# Mutational analysis of a minibinder against an aspartate kinase

The target was an aspartate kinase from Oscillospiraceae, possibly a single domain of the enzyme.

Target sequence: MIKTITDIEFFPEVAIVTLNNIPNTPSSIANILSVIAENGISIDMISQTEPYKDKINLSFTLSQDDLSEVIGLTGKFKSLAPSIKADINGNNTKILLSGDGMRSESGVAAELFSLFAKENIRVKLITTAETEISCLIDIKDVEAAKKILL

Starting binder sequence: MKIKLEPKASENVAEFYIDDDNRVYAYYDKDEGEVDAFPVYDDYELTEEDEEEIEELAKEVFR

Predicted complex (target, then binder):
Amino acid sequence: MIKTITDIEFFPEVAIVTLNNIPNTPSSIANILSVIAENGISIDMISQTEPYKDKINLSFTLSQDDLSEVIGLTGKFKSLAPSIKADINGNNTKILLSGDGMRSESGVAAELFSLFAKENIRVKLITTAETEISCLIDIKDVEAAKKILL
Amino acid sequence: MKIKLEPKASENVAEFYIDDDNRVYAYYDKDEGEVDAFPVYDDYELTEEDEEEIEELAKEVFR
């Protein structure tokens, strides 16, 4: 399992935005992303919840340098749909774990999260690809994460 | 002063520090006349008293 992960990178100063109570329509996500793009904000990790009572939640990450600007867009998000509530914070770190062996190896994510659980490290957001896992954690947990990963 | 305004306010967002180490952004909704506060650390619990003071200060900044 450890040989499956060949590279581990830490990216500090990441902000996360979660927009709650988004109407479950395809135009909702498209309009939100257009507002962000029109304001020159680059986003990285993106995750959407399964719809519940015809509402969805969207989480995405960005550089903490853009945190005040995205907070300034909360009025525009609400004008798209008045039900939207924003939760926004910073001082997060993204951990990018990668390795070509992950393409064919099952259980890598399970082992990683077992290690995090032993150190009581809460993962705020996870995204995966065939050879990559990205995890967002609070800055307070970075030293513990380094101990178990490096 | 417990709550300090940082000089880098934007058109609708003000930046505050509480007790020197807890950064809080305040969004001013000009149409509703309301303020929303966003602590940078998500584990930081903003007291009602501090939230009210931030709201008053932010409204003054964006008057």

All structures, and all judgments of whether a mutation strengthened, weakened or maintained binding, came from computation rather than measurement.

1. The first round introduced S10N and D42E into the starting binder, and the pair was predicted to stabilize the complex. On the first strand, S10 had made no lasting contact, whereas N10 formed a hydrogen bond to the backbone of target S68. Loop residue D42 had rested against target N89 and K124, forming a salt bridge with the latter. The longer glutamate bridged to both R122 and K124, although it also approached the like-charged D138. Elsewhere, binder Y27 gained contact with target T74, while binder V40 and Y41 each lost an interaction with target N91. Either mutation could have supplied the benefit, and both were carried forward in the new parent.

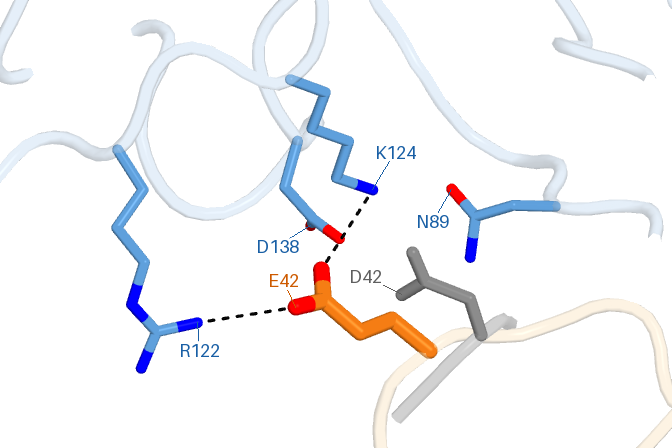
Binder mutation D42E with target N89, R122, K124 and D138, showing the old side chain in gray, the new one in orange and the target residues in blue. These views use one predicted model apiece and draw its polar contacts as dashes; a bond that most other predictions lack is treated as absent in the text.

2. Combining A9L, N12Y and E42S gave a design that ranked worse, so the parent was kept. No reliable binding arrangement emerged. In the parent, A9 had only grazed target S68, N12 had hydrogen-bonded to the backbone of target G72, and E42 had paired with target R122 and K124. Serine cannot form those salt bridges and tyrosine lacks the asparagine amide, but the three effects could not be separated.

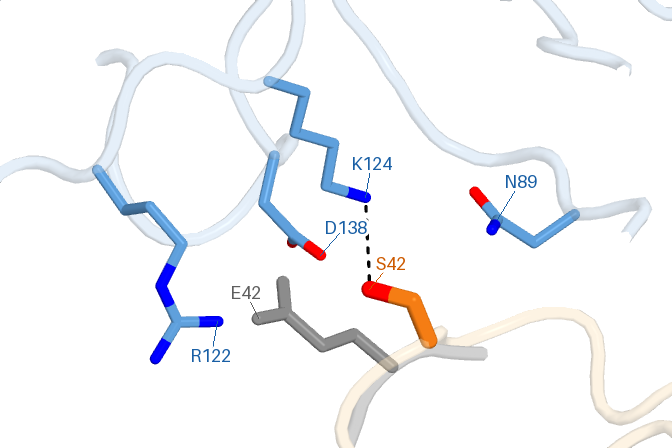
Binder mutation E42S with target N89, R122, K124 and D138.

3. N10T left the ranking essentially unchanged and was not adopted. Threonine only brushed target S68, giving up the hydrogen bond to its backbone. Other contacts shifted both ways: binder V40 and E42 gained packing on target N91 and N89, while binder Y27 and F38 lost it on target T74 and A86. The hydrogen bond from position 10 therefore appeared dispensable.

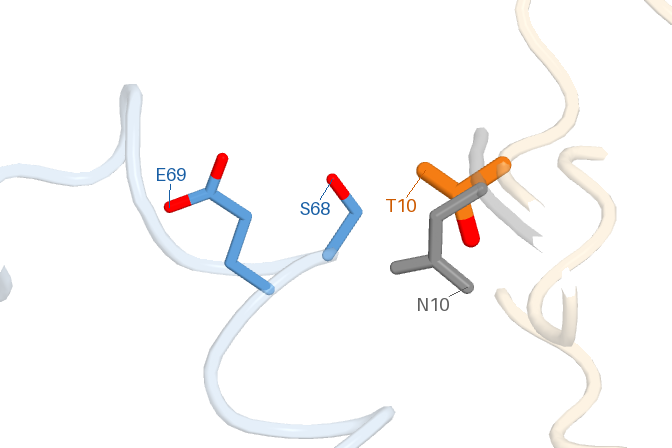
Binder mutation N10T with target S68 and E69.

4. Together, V13A, P39A and V40I were predicted to destabilize the complex severely and were rejected. The variant could not be placed on the target with confidence. In the parent, strand residue V13 had packed against target I71, and P39 had lightly touched target I88. V40 had lain against target L67 and G90, with a main-chain hydrogen bond to G90. Alanine might have left a gap beside I71, or isoleucine might have crowded the backbone pairing, but neither was tested alone.

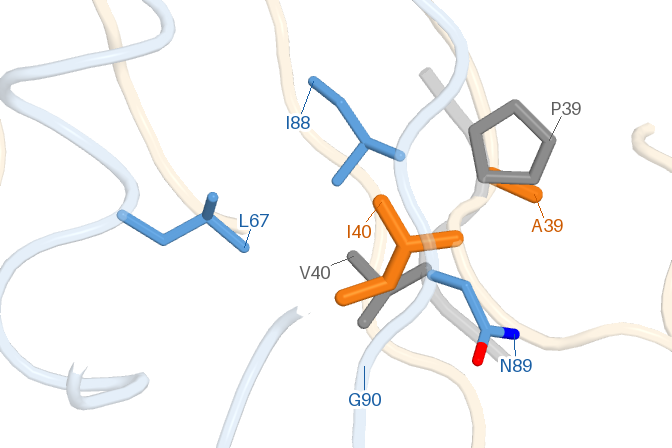
Binder mutations V40I and P39A with target L67, I88, N89 and G90.

5. With N12D the binder ranked worse, and asparagine was retained. The hydrogen bond from this loop position to the backbone of target G72 disappeared, and aspartate found no other steady partner. Binder Y27 also lost its packing on target I71 and T74, and new contacts by binder V40 and E42 did not compensate. The two side chains are similar in size, but only asparagine normally donates a hydrogen bond, suggesting that the site called for a donor to a backbone carbonyl.

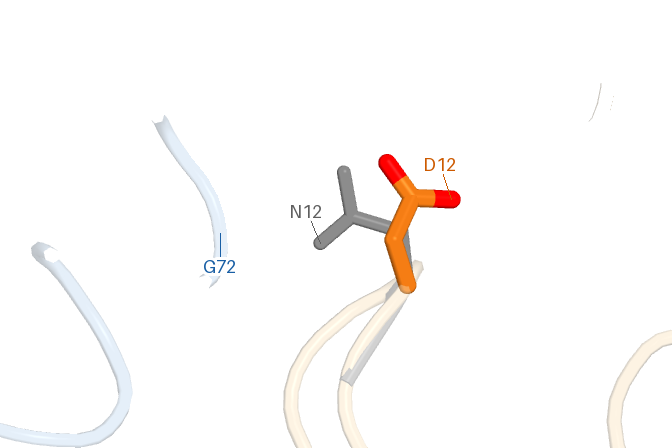
Binder mutation N12D with target G72.

6. E42F ranked far worse than the parent and was discarded. No dependable model of the complex was obtained. Glutamate had formed salt bridges with target R122 and K124, and phenylalanine would remove both while bringing a bulky, nonpolar ring into a charged patch. Any relief of the repulsion from target D138 seemed insufficient to offset this.

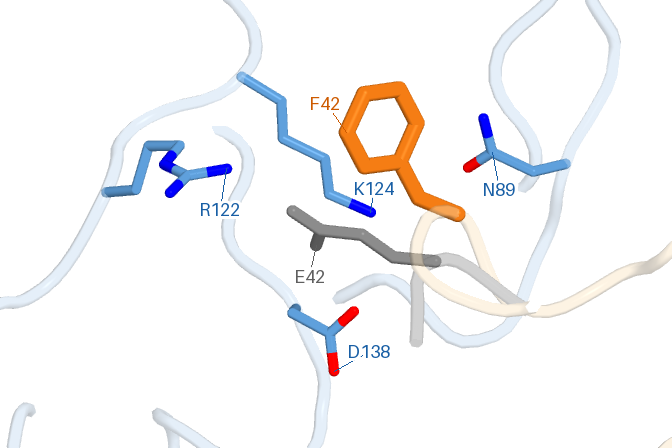
Binder mutation E42F with target N89, R122, K124 and D138.

7. R63Q had no appreciable effect on predicted stability, and the parent stood. Neither arginine nor glutamine at the binder's C-terminus engaged the target steadily, so this positive charge appeared to matter little.

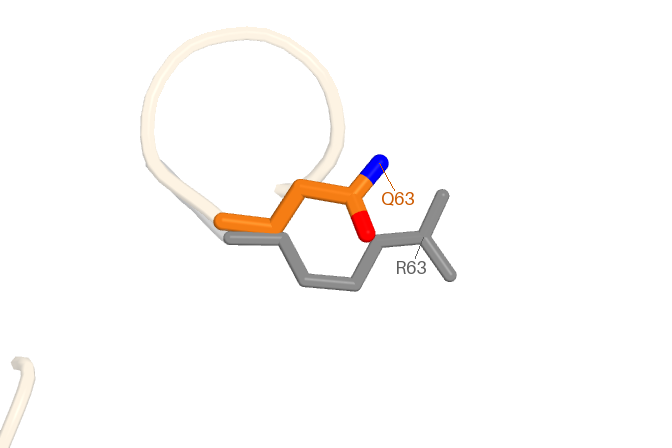
Binder mutation R63Q, with no target residue near enough to be drawn.

8. The D21E variant ranked level with the parent and was set aside. This position on the third strand made no sustained target contact with either acidic side chain. Binder N12 gained some packing against target G72, without a discernible benefit.

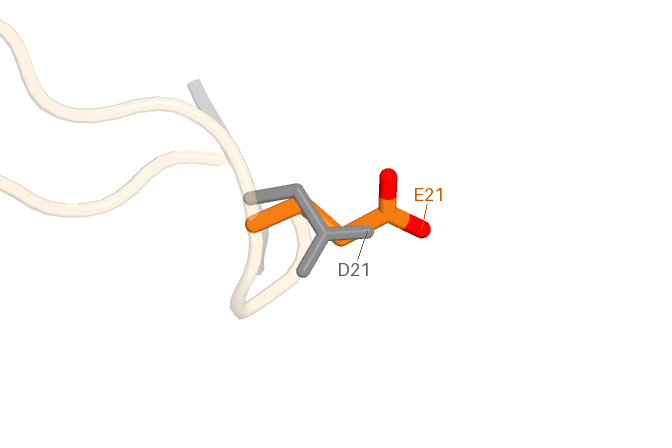
Binder mutation D21E, with no target residue near enough to be drawn.

9. D36E was predicted to stabilize the complex and became part of the parent. Both aspartate and glutamate at this position on the fourth strand formed a salt bridge with target K78, so the improvement involved no new partner. The additional methylene group may have let the carboxylate meet the lysine with better geometry or less strain.

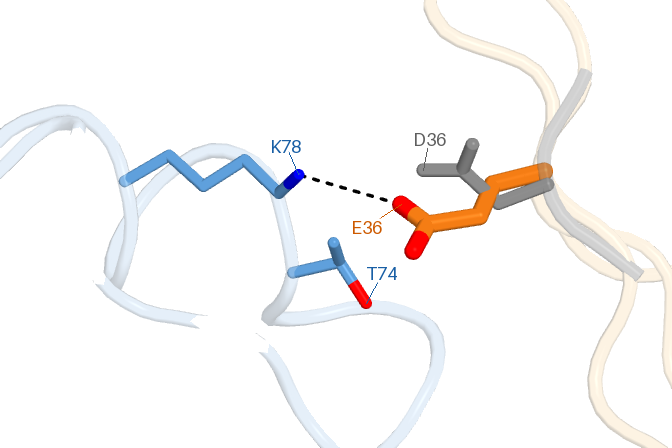
Binder mutation D36E with target T74 and K78.

10. A9K neither raised nor lowered the ranking appreciably and was not kept. Like alanine, lysine at this first-strand position had no steady contact with the target. A hydrogen bond appeared between binder E42 and target N89 but brought no evident advantage.

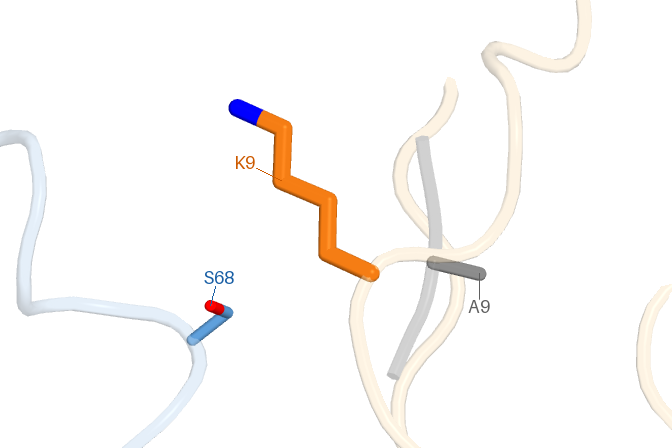
Binder mutation A9K with target S68.

11. Pairing N12Y with Y41L was predicted to destabilize the complex strongly, so neither mutation was carried forward. Y12 merely skimmed target G72, where asparagine had made a hydrogen bond to the backbone. L41 packed against target N91 as tyrosine had, and binder E42 gained contact with target N89. The lost hydrogen bond was a plausible cause, consistent with round 5, although a contribution from Y41L could not be excluded.

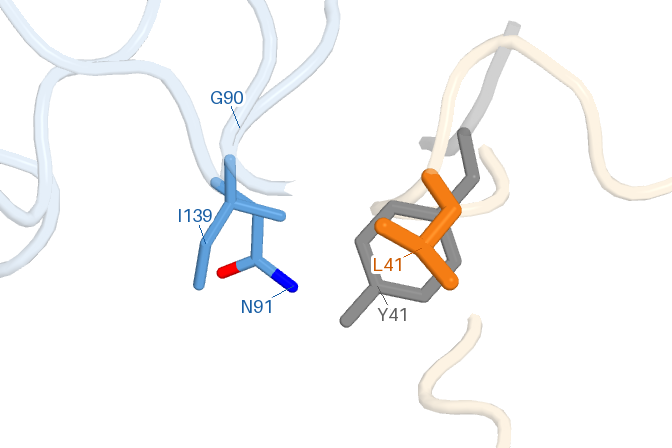
Binder mutation Y41L with target G90, N91 and I139.

12. The combination of R23P, D31E and E32L ranked about the same as the parent, which remained in place. Proline gave up the marginal contact of R23 with target Q64, and loop positions 31 and 32 had no lasting target contacts before or after. Proline often disrupts a strand, but no net penalty was apparent here.

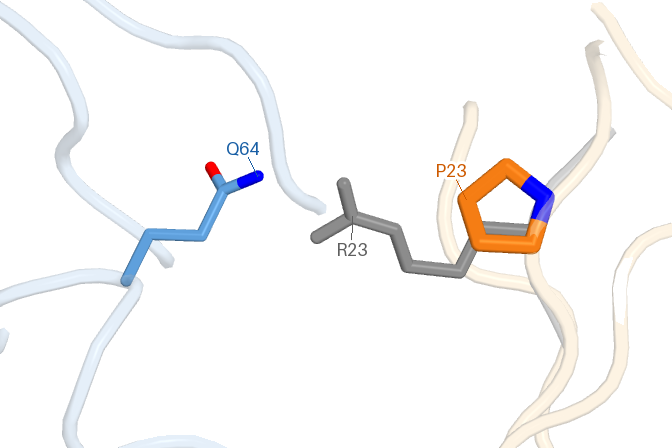
Binder mutation R23P with target Q64.

13. A variant carrying M1E, K30Y and L57M ranked better and became the parent. None of these positions, located at the N-terminus, in a loop and in the helix respectively, made steady contact with the target in either design. The contacts thus offered no explanation. An effect on the binder's own fold or net charge was possible, but no single mutation could be credited.

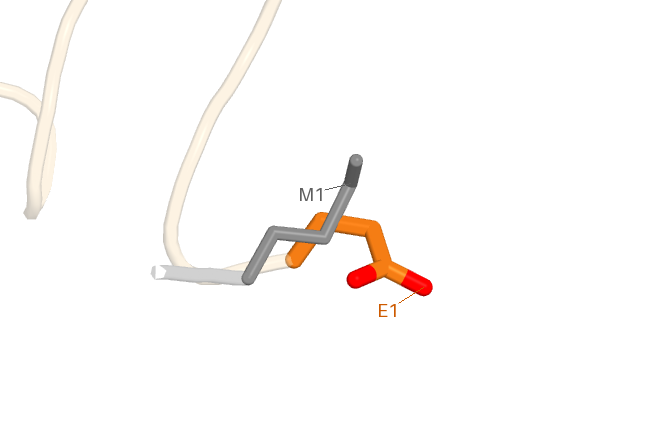
Binder mutation M1E, with no target residue near enough to be drawn.

14. On its own, Y41L preserved the predicted stability of the complex and was not adopted. Tyrosine had packed against target D138 in this parent, whereas leucine lay against target N91. The aromatic ring thus seemed replaceable in this background. This made N12Y the likelier source of the loss in round 11, although the parents differed.

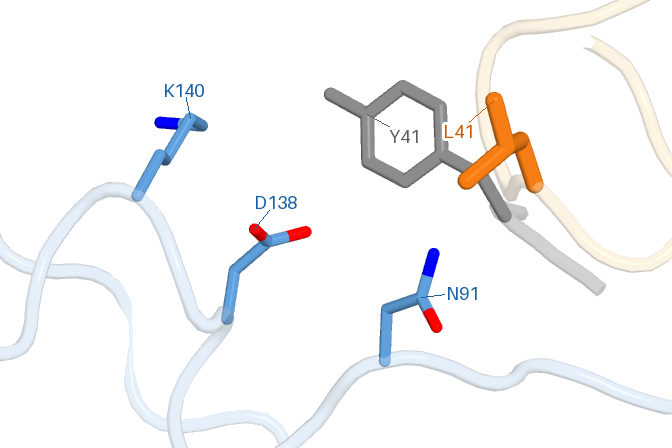
Binder mutation Y41L with target N91, D138 and K140.

15. For V13E the prediction was a large destabilization, and valine was kept. The variant yielded no credible bound structure. V13, on the second strand, had packed against S68 and I71 of a target helix. Glutamate would bring a charge against the nonpolar I71, probably at a considerable cost in desolvation. Together with round 4, this suggested that the position needed enough hydrophobic bulk to cover that residue.

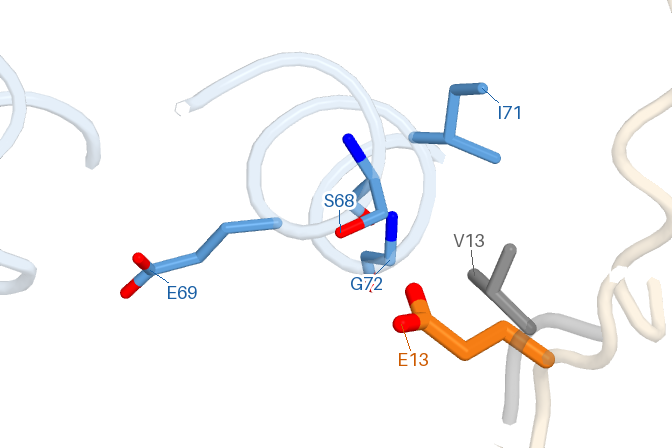
Binder mutation V13E with target S68, E69, I71 and G72.

16. P7G was predicted to stabilize the complex and was incorporated into the parent. Neither residue at this first-strand position contacted the target steadily. Elsewhere, however, binder V40 gained packing on target I88, and binder E42 formed a hydrogen bond with target N89. Removing the proline constraint may have let the sheet settle differently against the target. The hydrogen bond alone was an unlikely explanation, since it had appeared without benefit in round 10.

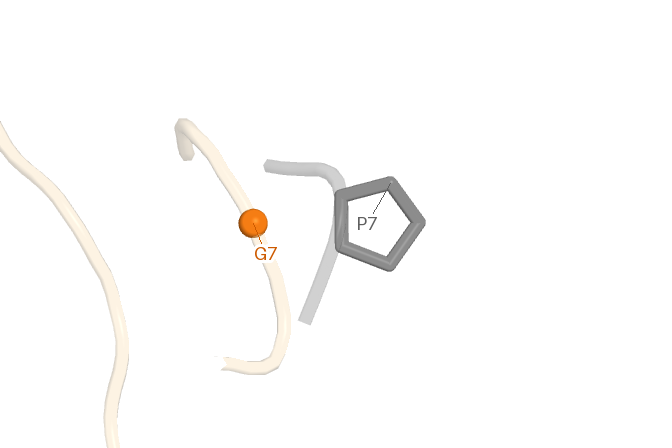
Binder mutation P7G, with no target residue near enough to be drawn.

17. Introduced into this parent, A9K made no real difference to the ranking and was left out. Lysine now packed against target S68, which alanine had only just reached. The added contact with this small polar residue apparently contributed little.

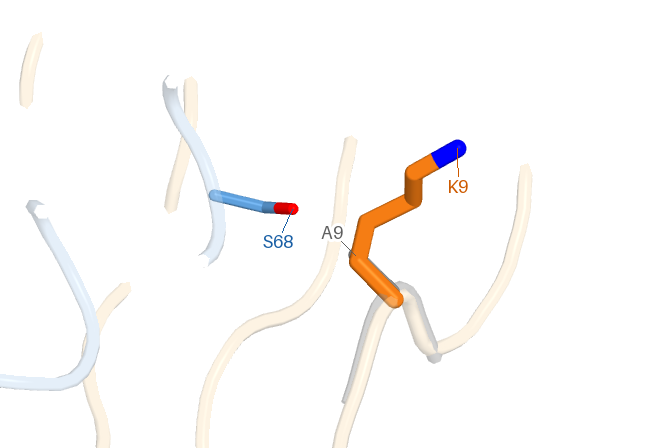
Binder mutation A9K with target S68.

18. A9K together with E52K and E56R ranked on a par with the parent, which was retained. K9 again lay against target S68, while positions 52 and 56 in the binder helix formed no persistent target contacts with either charge. Comparison with round 17 indicated that the two charge reversals were jointly tolerated.

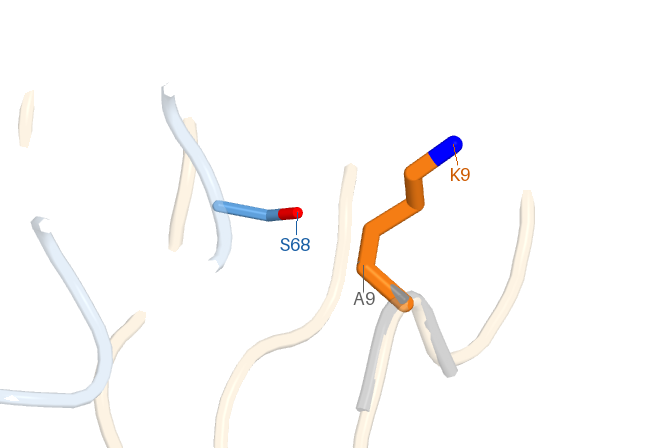
Binder mutation A9K with target S68.

19. E32L combined with Y41L ranked far worse, and both were rejected. Position 32 remained without a steady target contact. Y41 had packed against target G90 and N91, whereas L41 lay against target L67 and made a main-chain hydrogen bond with G90. The contacts gained in round 16, from binder V40 to target I88 and binder E42 to target N89, were lost. These changes suggested that the loop had slipped along the target. Both mutations had been tolerated in earlier parents, in rounds 12 and 14, so the penalty may have arisen from their combination or from the presence of G7.

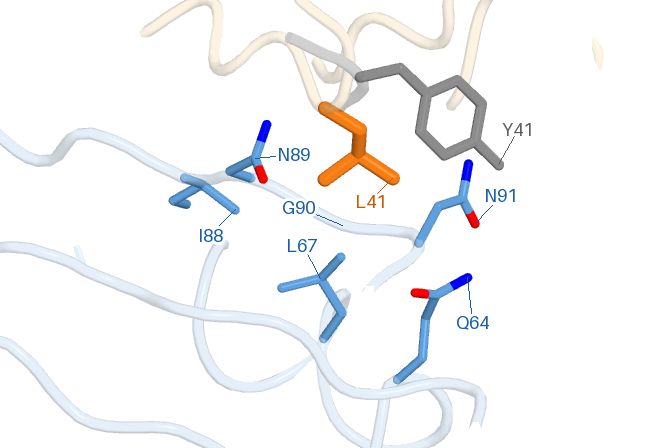
Binder mutation Y41L with target Q64, L67, I88, N89, G90 and N91.

The best design overall came from round 16 and carried M1E, P7G, S10N, K30Y, D36E, D42E and L57M. It ranked far better than the starting binder, and its interface was predicted with confidence.

Final binder sequence: EKIKLEGKANENVAEFYIDDDNRVYAYYDYDEGEVEAFPVYEDYELTEEDEEEIEEMAKEVFR

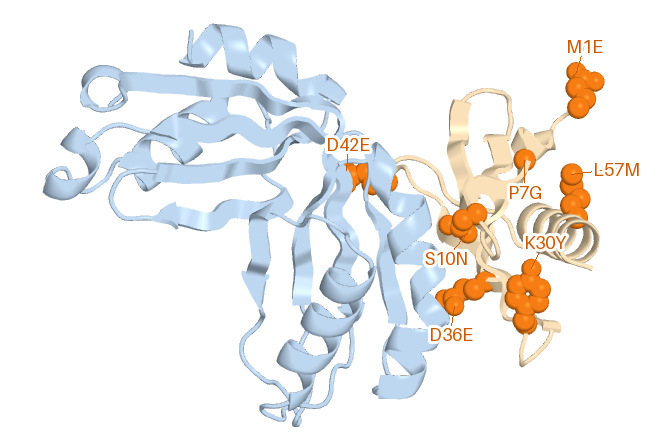
The whole final complex, with the target in pale blue, the binder in pale orange and the side chains that differ from the start as orange spheres.

The predictions favored a hydrophobic center built around target I71, covered by binder V13, Y25, Y27 and F38. Y25 also packed on target L67 and S68, and F38 on target A86 and I88, while Y27 hydrogen-bonded to the backbone of target G75. These three aromatic residues were never mutated, so their importance was inferred from contacts alone. Binder V40 extended this surface across target L67 and I88 and paired its backbone with target G90.

Around this center, the predictions favored asparagine at binder position 12, as a likely hydrogen-bond donor to target G72, and acidic side chains facing the target's basic residues. In the final model, binder E36 paired with target K78 and K85, E42 with R122 and K124, and D43 with K140. Binder positions 9 and 10 accepted the alternatives tested singly, whereas glycine was preferred to proline at position 7.

The changes to avoid, according to the predictions, were a negative charge at binder position 12 or 13 and a nonpolar ring in place of E42. Tyrosine at position 12, alanine at 13 and serine at 42 were also suspect, although they were tested only in combinations. Tyrosine remained the safer choice at position 41, where tolerance of leucine depended on the rest of the sequence.